Interviewer: The target is a bacterial PilZ domain-containing protein: MQVPSFIHHPTEVPVKMVVSENQFPLPCINEKSSTGVYIHTETRYIVNTCVEVEINVQTPAFFAKGYVCCSEPLKDGIGFETGVVFDCPDTAFAVRMIEQVCYIEQYRQQVSLTEGRELSIDLAAAEWITQHAANFPELNTI

The starting nanobody, numbered sequentially along its chain, is: QVQLVESGGGLVQAEGSLRLSCLVSGDISLILAWGWYRQAPGKQREFVARIIPLVLTQYADSVRGRFTISKDNSKKTLYLQMGSLQPEDTAVYYCRLLQGGFYWGQGTQVTVSS

Designer: All structures and binding outcomes here are computed predictions, with nothing measured in an assay.

Interviewer: Is L32M something I'd regret ordering, binding-wise?

Designer: No, predicted binding improves. In CDR1, leucine packs against the target's helical M97, I98 and V101; methionine trades I98 for Q100. Its longer, flexible chain may fit this greasy surface better. Binder L30 also gains a backbone hydrogen bond to target Q58. This becomes the template, the design that further swaps build on.

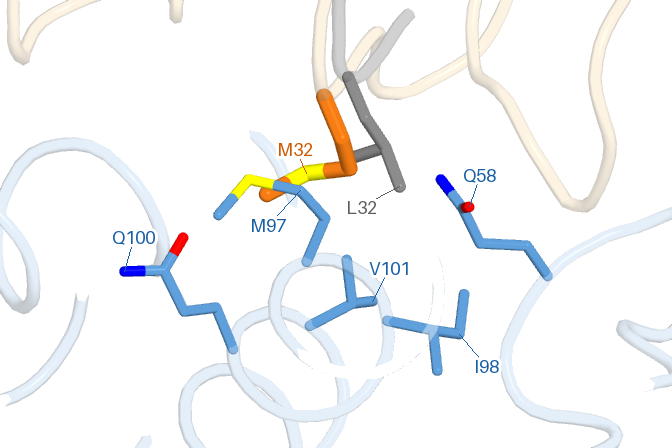
L32M with the old side chain gray, the new one orange, and target Q58, M97, I98, Q100 and V101 blue. Dashes in these pictures mark polar contacts in a single prediction; the discussion ignores those that don't recur across predictions.

Interviewer: Does S29R+L56F disrupt association with the target?

Designer: Yes, predicted association weakens. S29 in CDR1 only grazes target Q58, as L56 in CDR2 does target N140. With both enlarged, the nanobody has no reliable placement, and I can't blame either swap individually. The template stays.

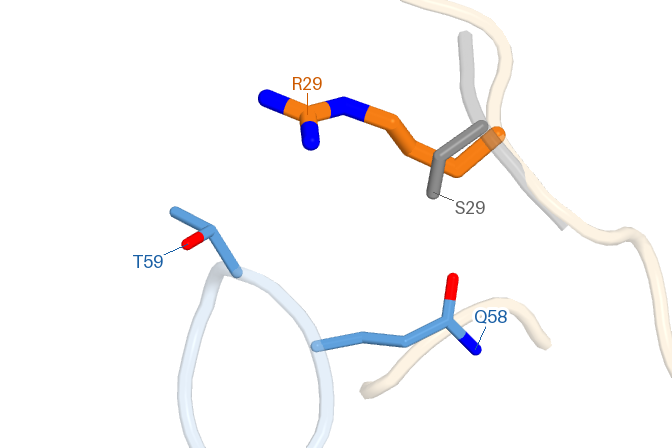
S29R beside target Q58 and T59.

Interviewer: Is L98I harmful or helpful to the complex?

Designer: Very harmful, as modelled. This CDR3 leucine rests on target A94 and M97, while isoleucine yields no convincing complex. It is equally greasy but branches nearer the backbone, so shape probably matters against this helix.

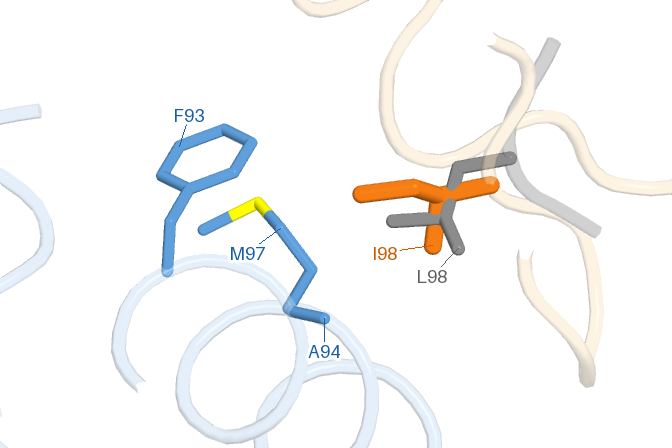
L98I with target F93, A94 and M97.

Interviewer: Does L54F+Q99A favour binding or disfavour it?

Designer: The prediction favours it, and both swaps join the template. In CDR2, phenylalanine keeps leucine's contacts with target A126 and I129, offering a broader nonpolar face. In CDR3, glutamine merely brushes the target's Q58 to P60 loop, whereas alanine's backbone hydrogen-bonds to Q58. Binder D27 and S29 also engage target T59. The credit can't be divided between the swaps.

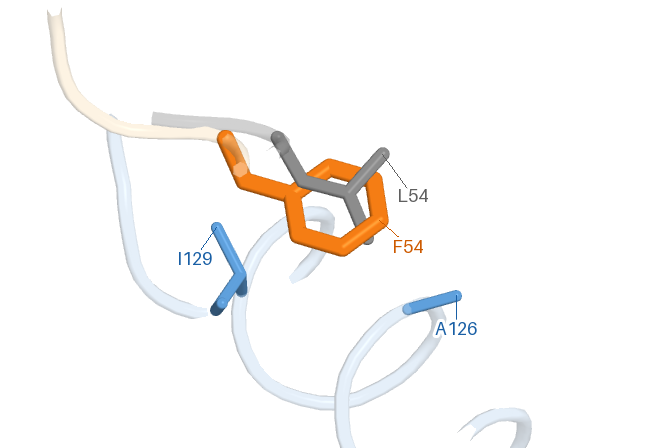
L54F against target A126 and I129.

Interviewer: G100S: keep or toss?

Designer: Toss; computed binding worsens. This CDR3 glycine lies lightly along target Q58 to F63. Serine packs on target P60, but binder V2 and Y103 lose that proline and D27 loses target T59. Even a small side chain seems to unsettle its neighbours.

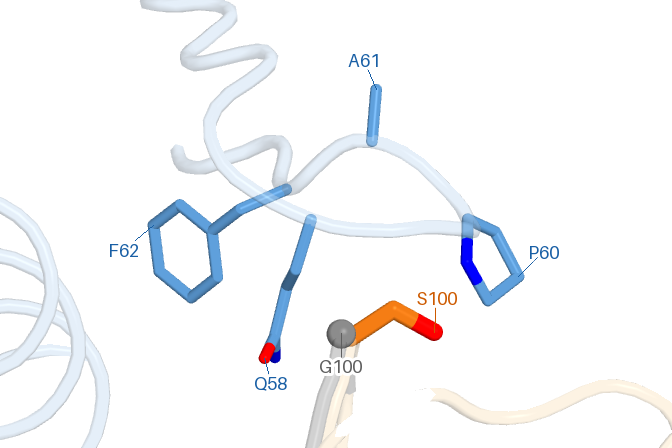
G100S near target Q58, P60, A61 and F62.

Interviewer: Should S29G be considered a gain-of-binding variant?

Designer: No, it predicts a large loss. Serine hydrogen-bonds to the backbone of target T59 through both its own backbone and its side chain. Glycine makes neither bond, and binder A99 loses its bond to target Q58. Added flexibility may loosen the grip on this loop.

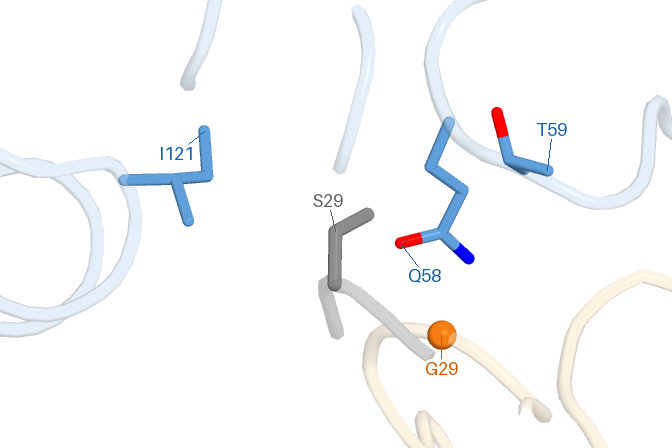
S29G with target Q58, T59 and I121.

Interviewer: Would I regret ordering L30F+I52Y?

Designer: Probably; predicted binding falls sharply. In CDR1, phenylalanine keeps leucine's contact with target V101 but loses the backbone bond to Q58. In CDR2, tyrosine keeps isoleucine's contact with target F93 and adds M97. The rings may be too bulky, though this pair can't tell us which matters.

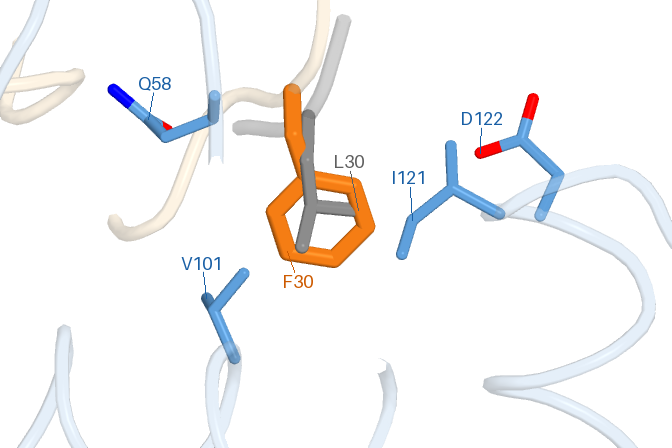
L30F among target Q58, V101, I121 and D122.

Interviewer: Does M32L+G100S disrupt association?

Designer: Yes, severely in the prediction. Serine again touches target P60 while its neighbours lose the loop. Leucine meets target M97, I98 and V101, just as methionine does in this template. The pair fares worse than G100S alone, which supports methionine at 32, though the contacts don't show why.

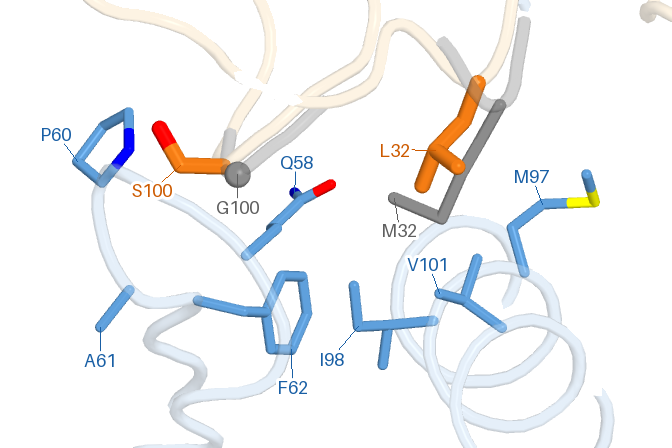
M32L+G100S with target Q58, P60, A61, F62, M97, I98 and V101.

Interviewer: Is S29M harmful or helpful?

Designer: Neither; it computes as roughly neutral. Methionine gives up serine's side-chain bond but preserves the backbone pairing with target T59, and packs on target Q58 and I121. That packing may offset the lost bond. The template keeps serine.

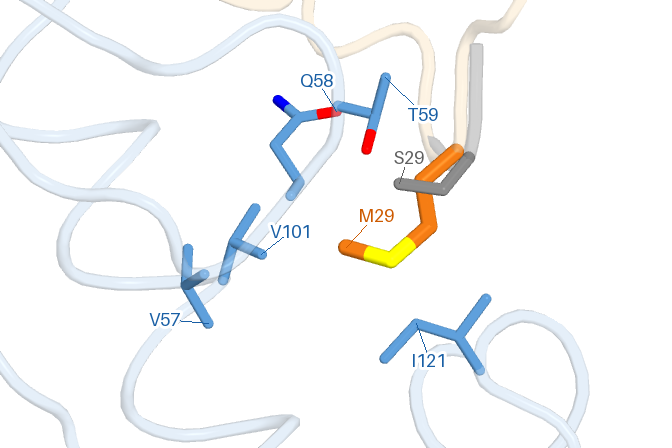
S29M with target V57, Q58, T59, V101 and I121.

Interviewer: Does S29I favour binding or disfavour it?

Designer: It is predicted to disfavour it. Isoleucine leans on target T59 but makes neither of serine's hydrogen bonds. Taken with glycine and methionine, this suggests that the backbone pairing is what counts, and branching near the backbone may hinder it.

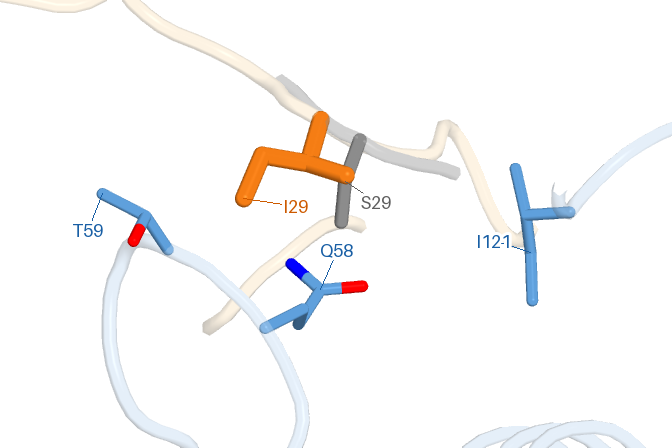
S29I beside target Q58, T59 and I121.

Interviewer: F54P: keep or toss?

Designer: Toss; modelled binding is far worse. Phenylalanine covers target A126 and I129, and with proline no dependable pose emerges. Proline removes the aromatic face and constrains the backbone right beside binder P53, plausibly distorting CDR2.

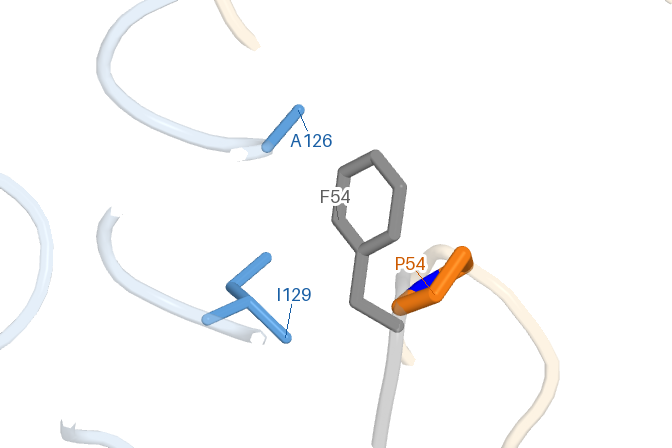
F54P with target A126 and I129.

Interviewer: Is I52Y on its own a gain-of-binding variant?

Designer: No, the expected loss is large. Isoleucine sits against target F93, while tyrosine leaves the complex without a settled arrangement. The site seems to suit a compact hydrophobe. This swap could account for the L30F+I52Y result, so L30F alone remains an open question.

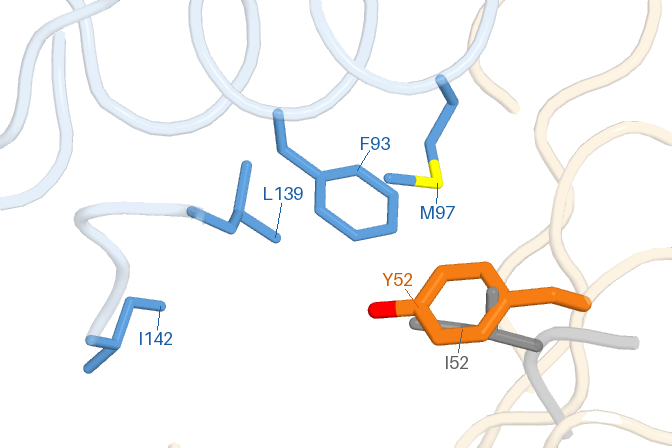
I52Y near target F93, M97, L139 and I142.

Interviewer: Is G100T something I'd regret ordering?

Designer: Probably; predicted binding gets much worse. Glycine skims target Q58 to F63, but threonine gives no trustworthy pose. Serine costs something and the bulkier threonine more, so I infer little room for a side chain here.

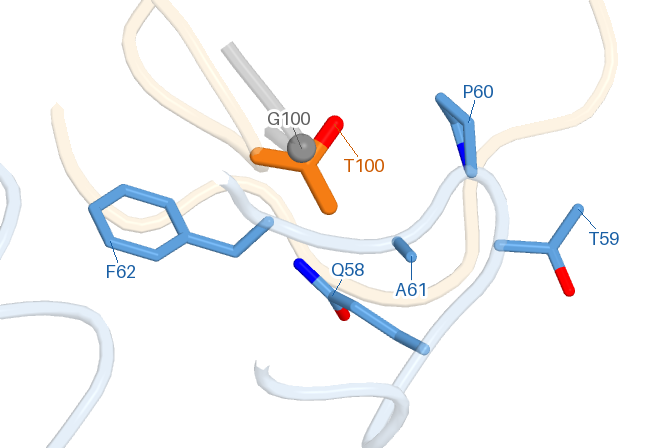
G100T alongside target Q58, T59, P60, A61 and F62.

Interviewer: Does P53L disrupt association?

Designer: No, predicted association is greatly promoted. This CDR2 proline hardly reaches target I129. Leucine packs on target M97, Q100 and I129, bridging two helical stretches, and may also free the loop's backbone. Binder L30 and M32 gain packing on target Q58, and R50 regains target F93, although F54 leaves target I129. This is the new template.

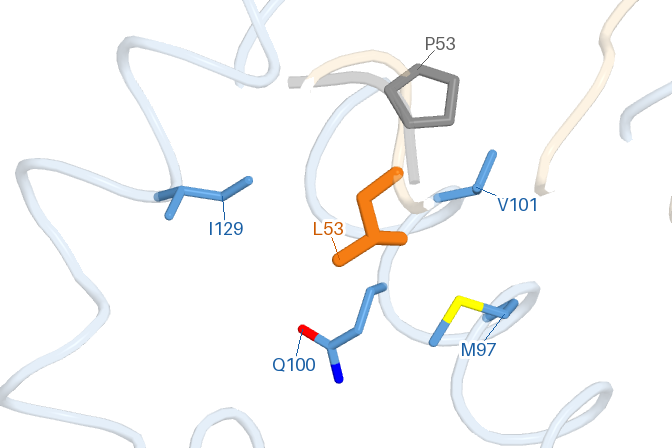
P53L, with the old binder laid onto the new pose, near target M97, Q100, V101 and I129.

Interviewer: Is Y103D harmful or helpful?

Designer: Harmful, by the prediction. This CDR3 tyrosine only brushes target P60, and aspartate makes no lasting contact. Yet binder D27, L30 and M32 all lose interactions with target T59 or Q58, so the ring may help support CDR1 indirectly.

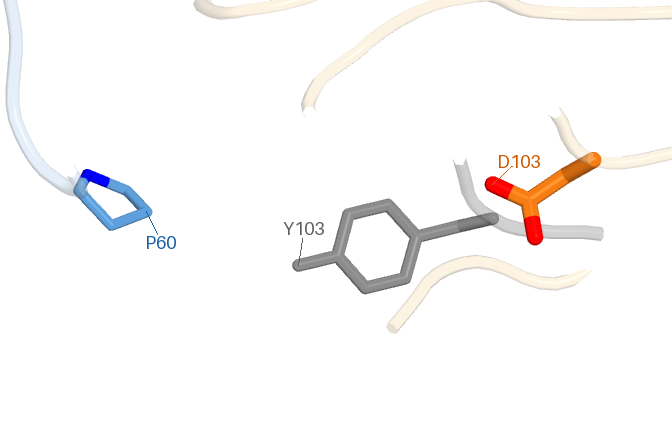
Y103D near target P60.

Interviewer: Does I28V favour binding or disfavour it?

Designer: Neither, it seems from the model. Both side chains lie at the fringe of CDR1, scarcely meeting target T59 and P60, so trimming a methyl group plausibly costs little. Binder L30 loses its backbone bond to target Q58 without an evident penalty. The template keeps isoleucine.

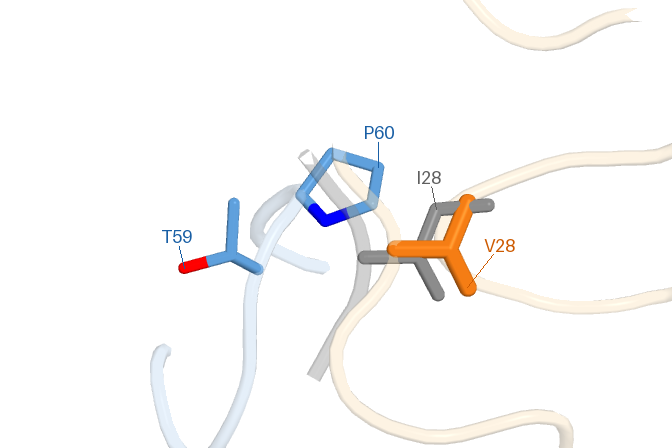
I28V beside target T59 and P60.

Interviewer: L53Y: keep or toss?

Designer: Toss; predicted binding worsens. Tyrosine keeps target M97 and Q100, even hydrogen-bonding to Q100, but gives up I129. Binder F54 loses target V101 and I121, and V55 loses target D122. The larger ring probably displaces CDR2, costing more than the new bond repays.

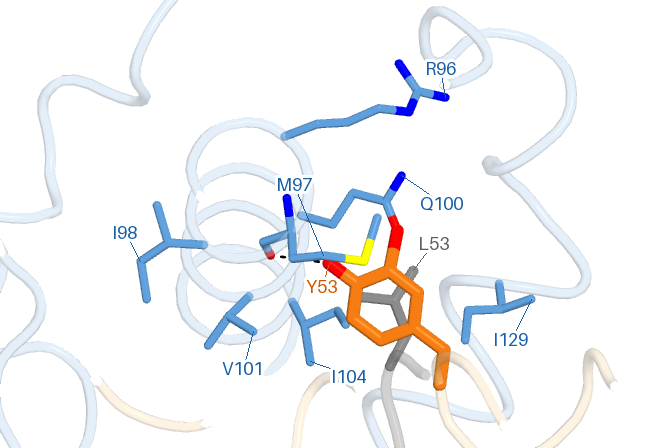
L53Y among target R96, M97, I98, Q100, V101, I104 and I129.

Interviewer: Which design comes out best overall?

Designer: The one carrying L32M+P53L+L54F+Q99A. It has a confidently modelled interface and is predicted to bind far better than the start: QVQLVESGGGLVQAEGSLRLSCLVSGDISLIMAWGWYRQAPGKQREFVARIILFVLTQYADSVRGRFTISKDNSKKTLYLQMGSLQPEDTAVYYCRLLAGGFYWGQGTQVTVSS

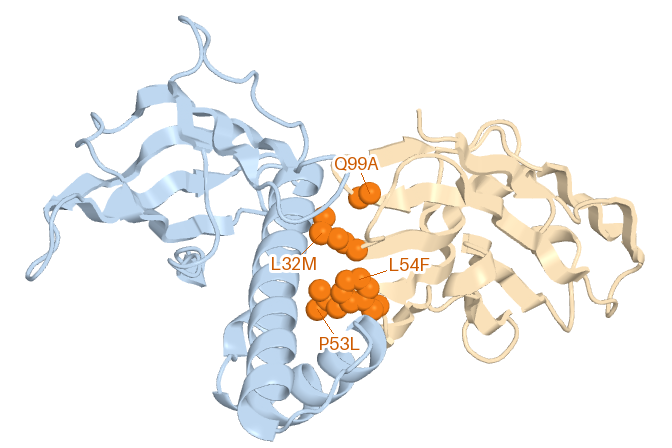
The final complex, with the target pale blue, the binder pale orange and side chains that differ from the start as orange spheres.

Interviewer: What does this target want from a binder?

Designer: The predictions favour well-fitted hydrophobic side chains on its helices. Binder M32 covers target M97, I98 and V101; I52 and L98 meet target F93 and M97; and F102 packs on target F93 and A94. Binder L53 bridges target M97 and I129, while F54 lies against target V101, I121, D122 and A125.

The target's loop seems to want backbone hydrogen bonds, from binder S29 to target T59 and from binder L30 and A99 to target Q58. Binder R96 and framework K71 form salt bridges with target D90 and D122 respectively, though no round tests them.

The predictions argue against tyrosine at binder positions 52 and 53, proline at 53 and 54, isoleucine at 98 and aspartate at 103. They favour leaving glycine at 100, and avoiding swaps at 29 that break its backbone pairing with the target.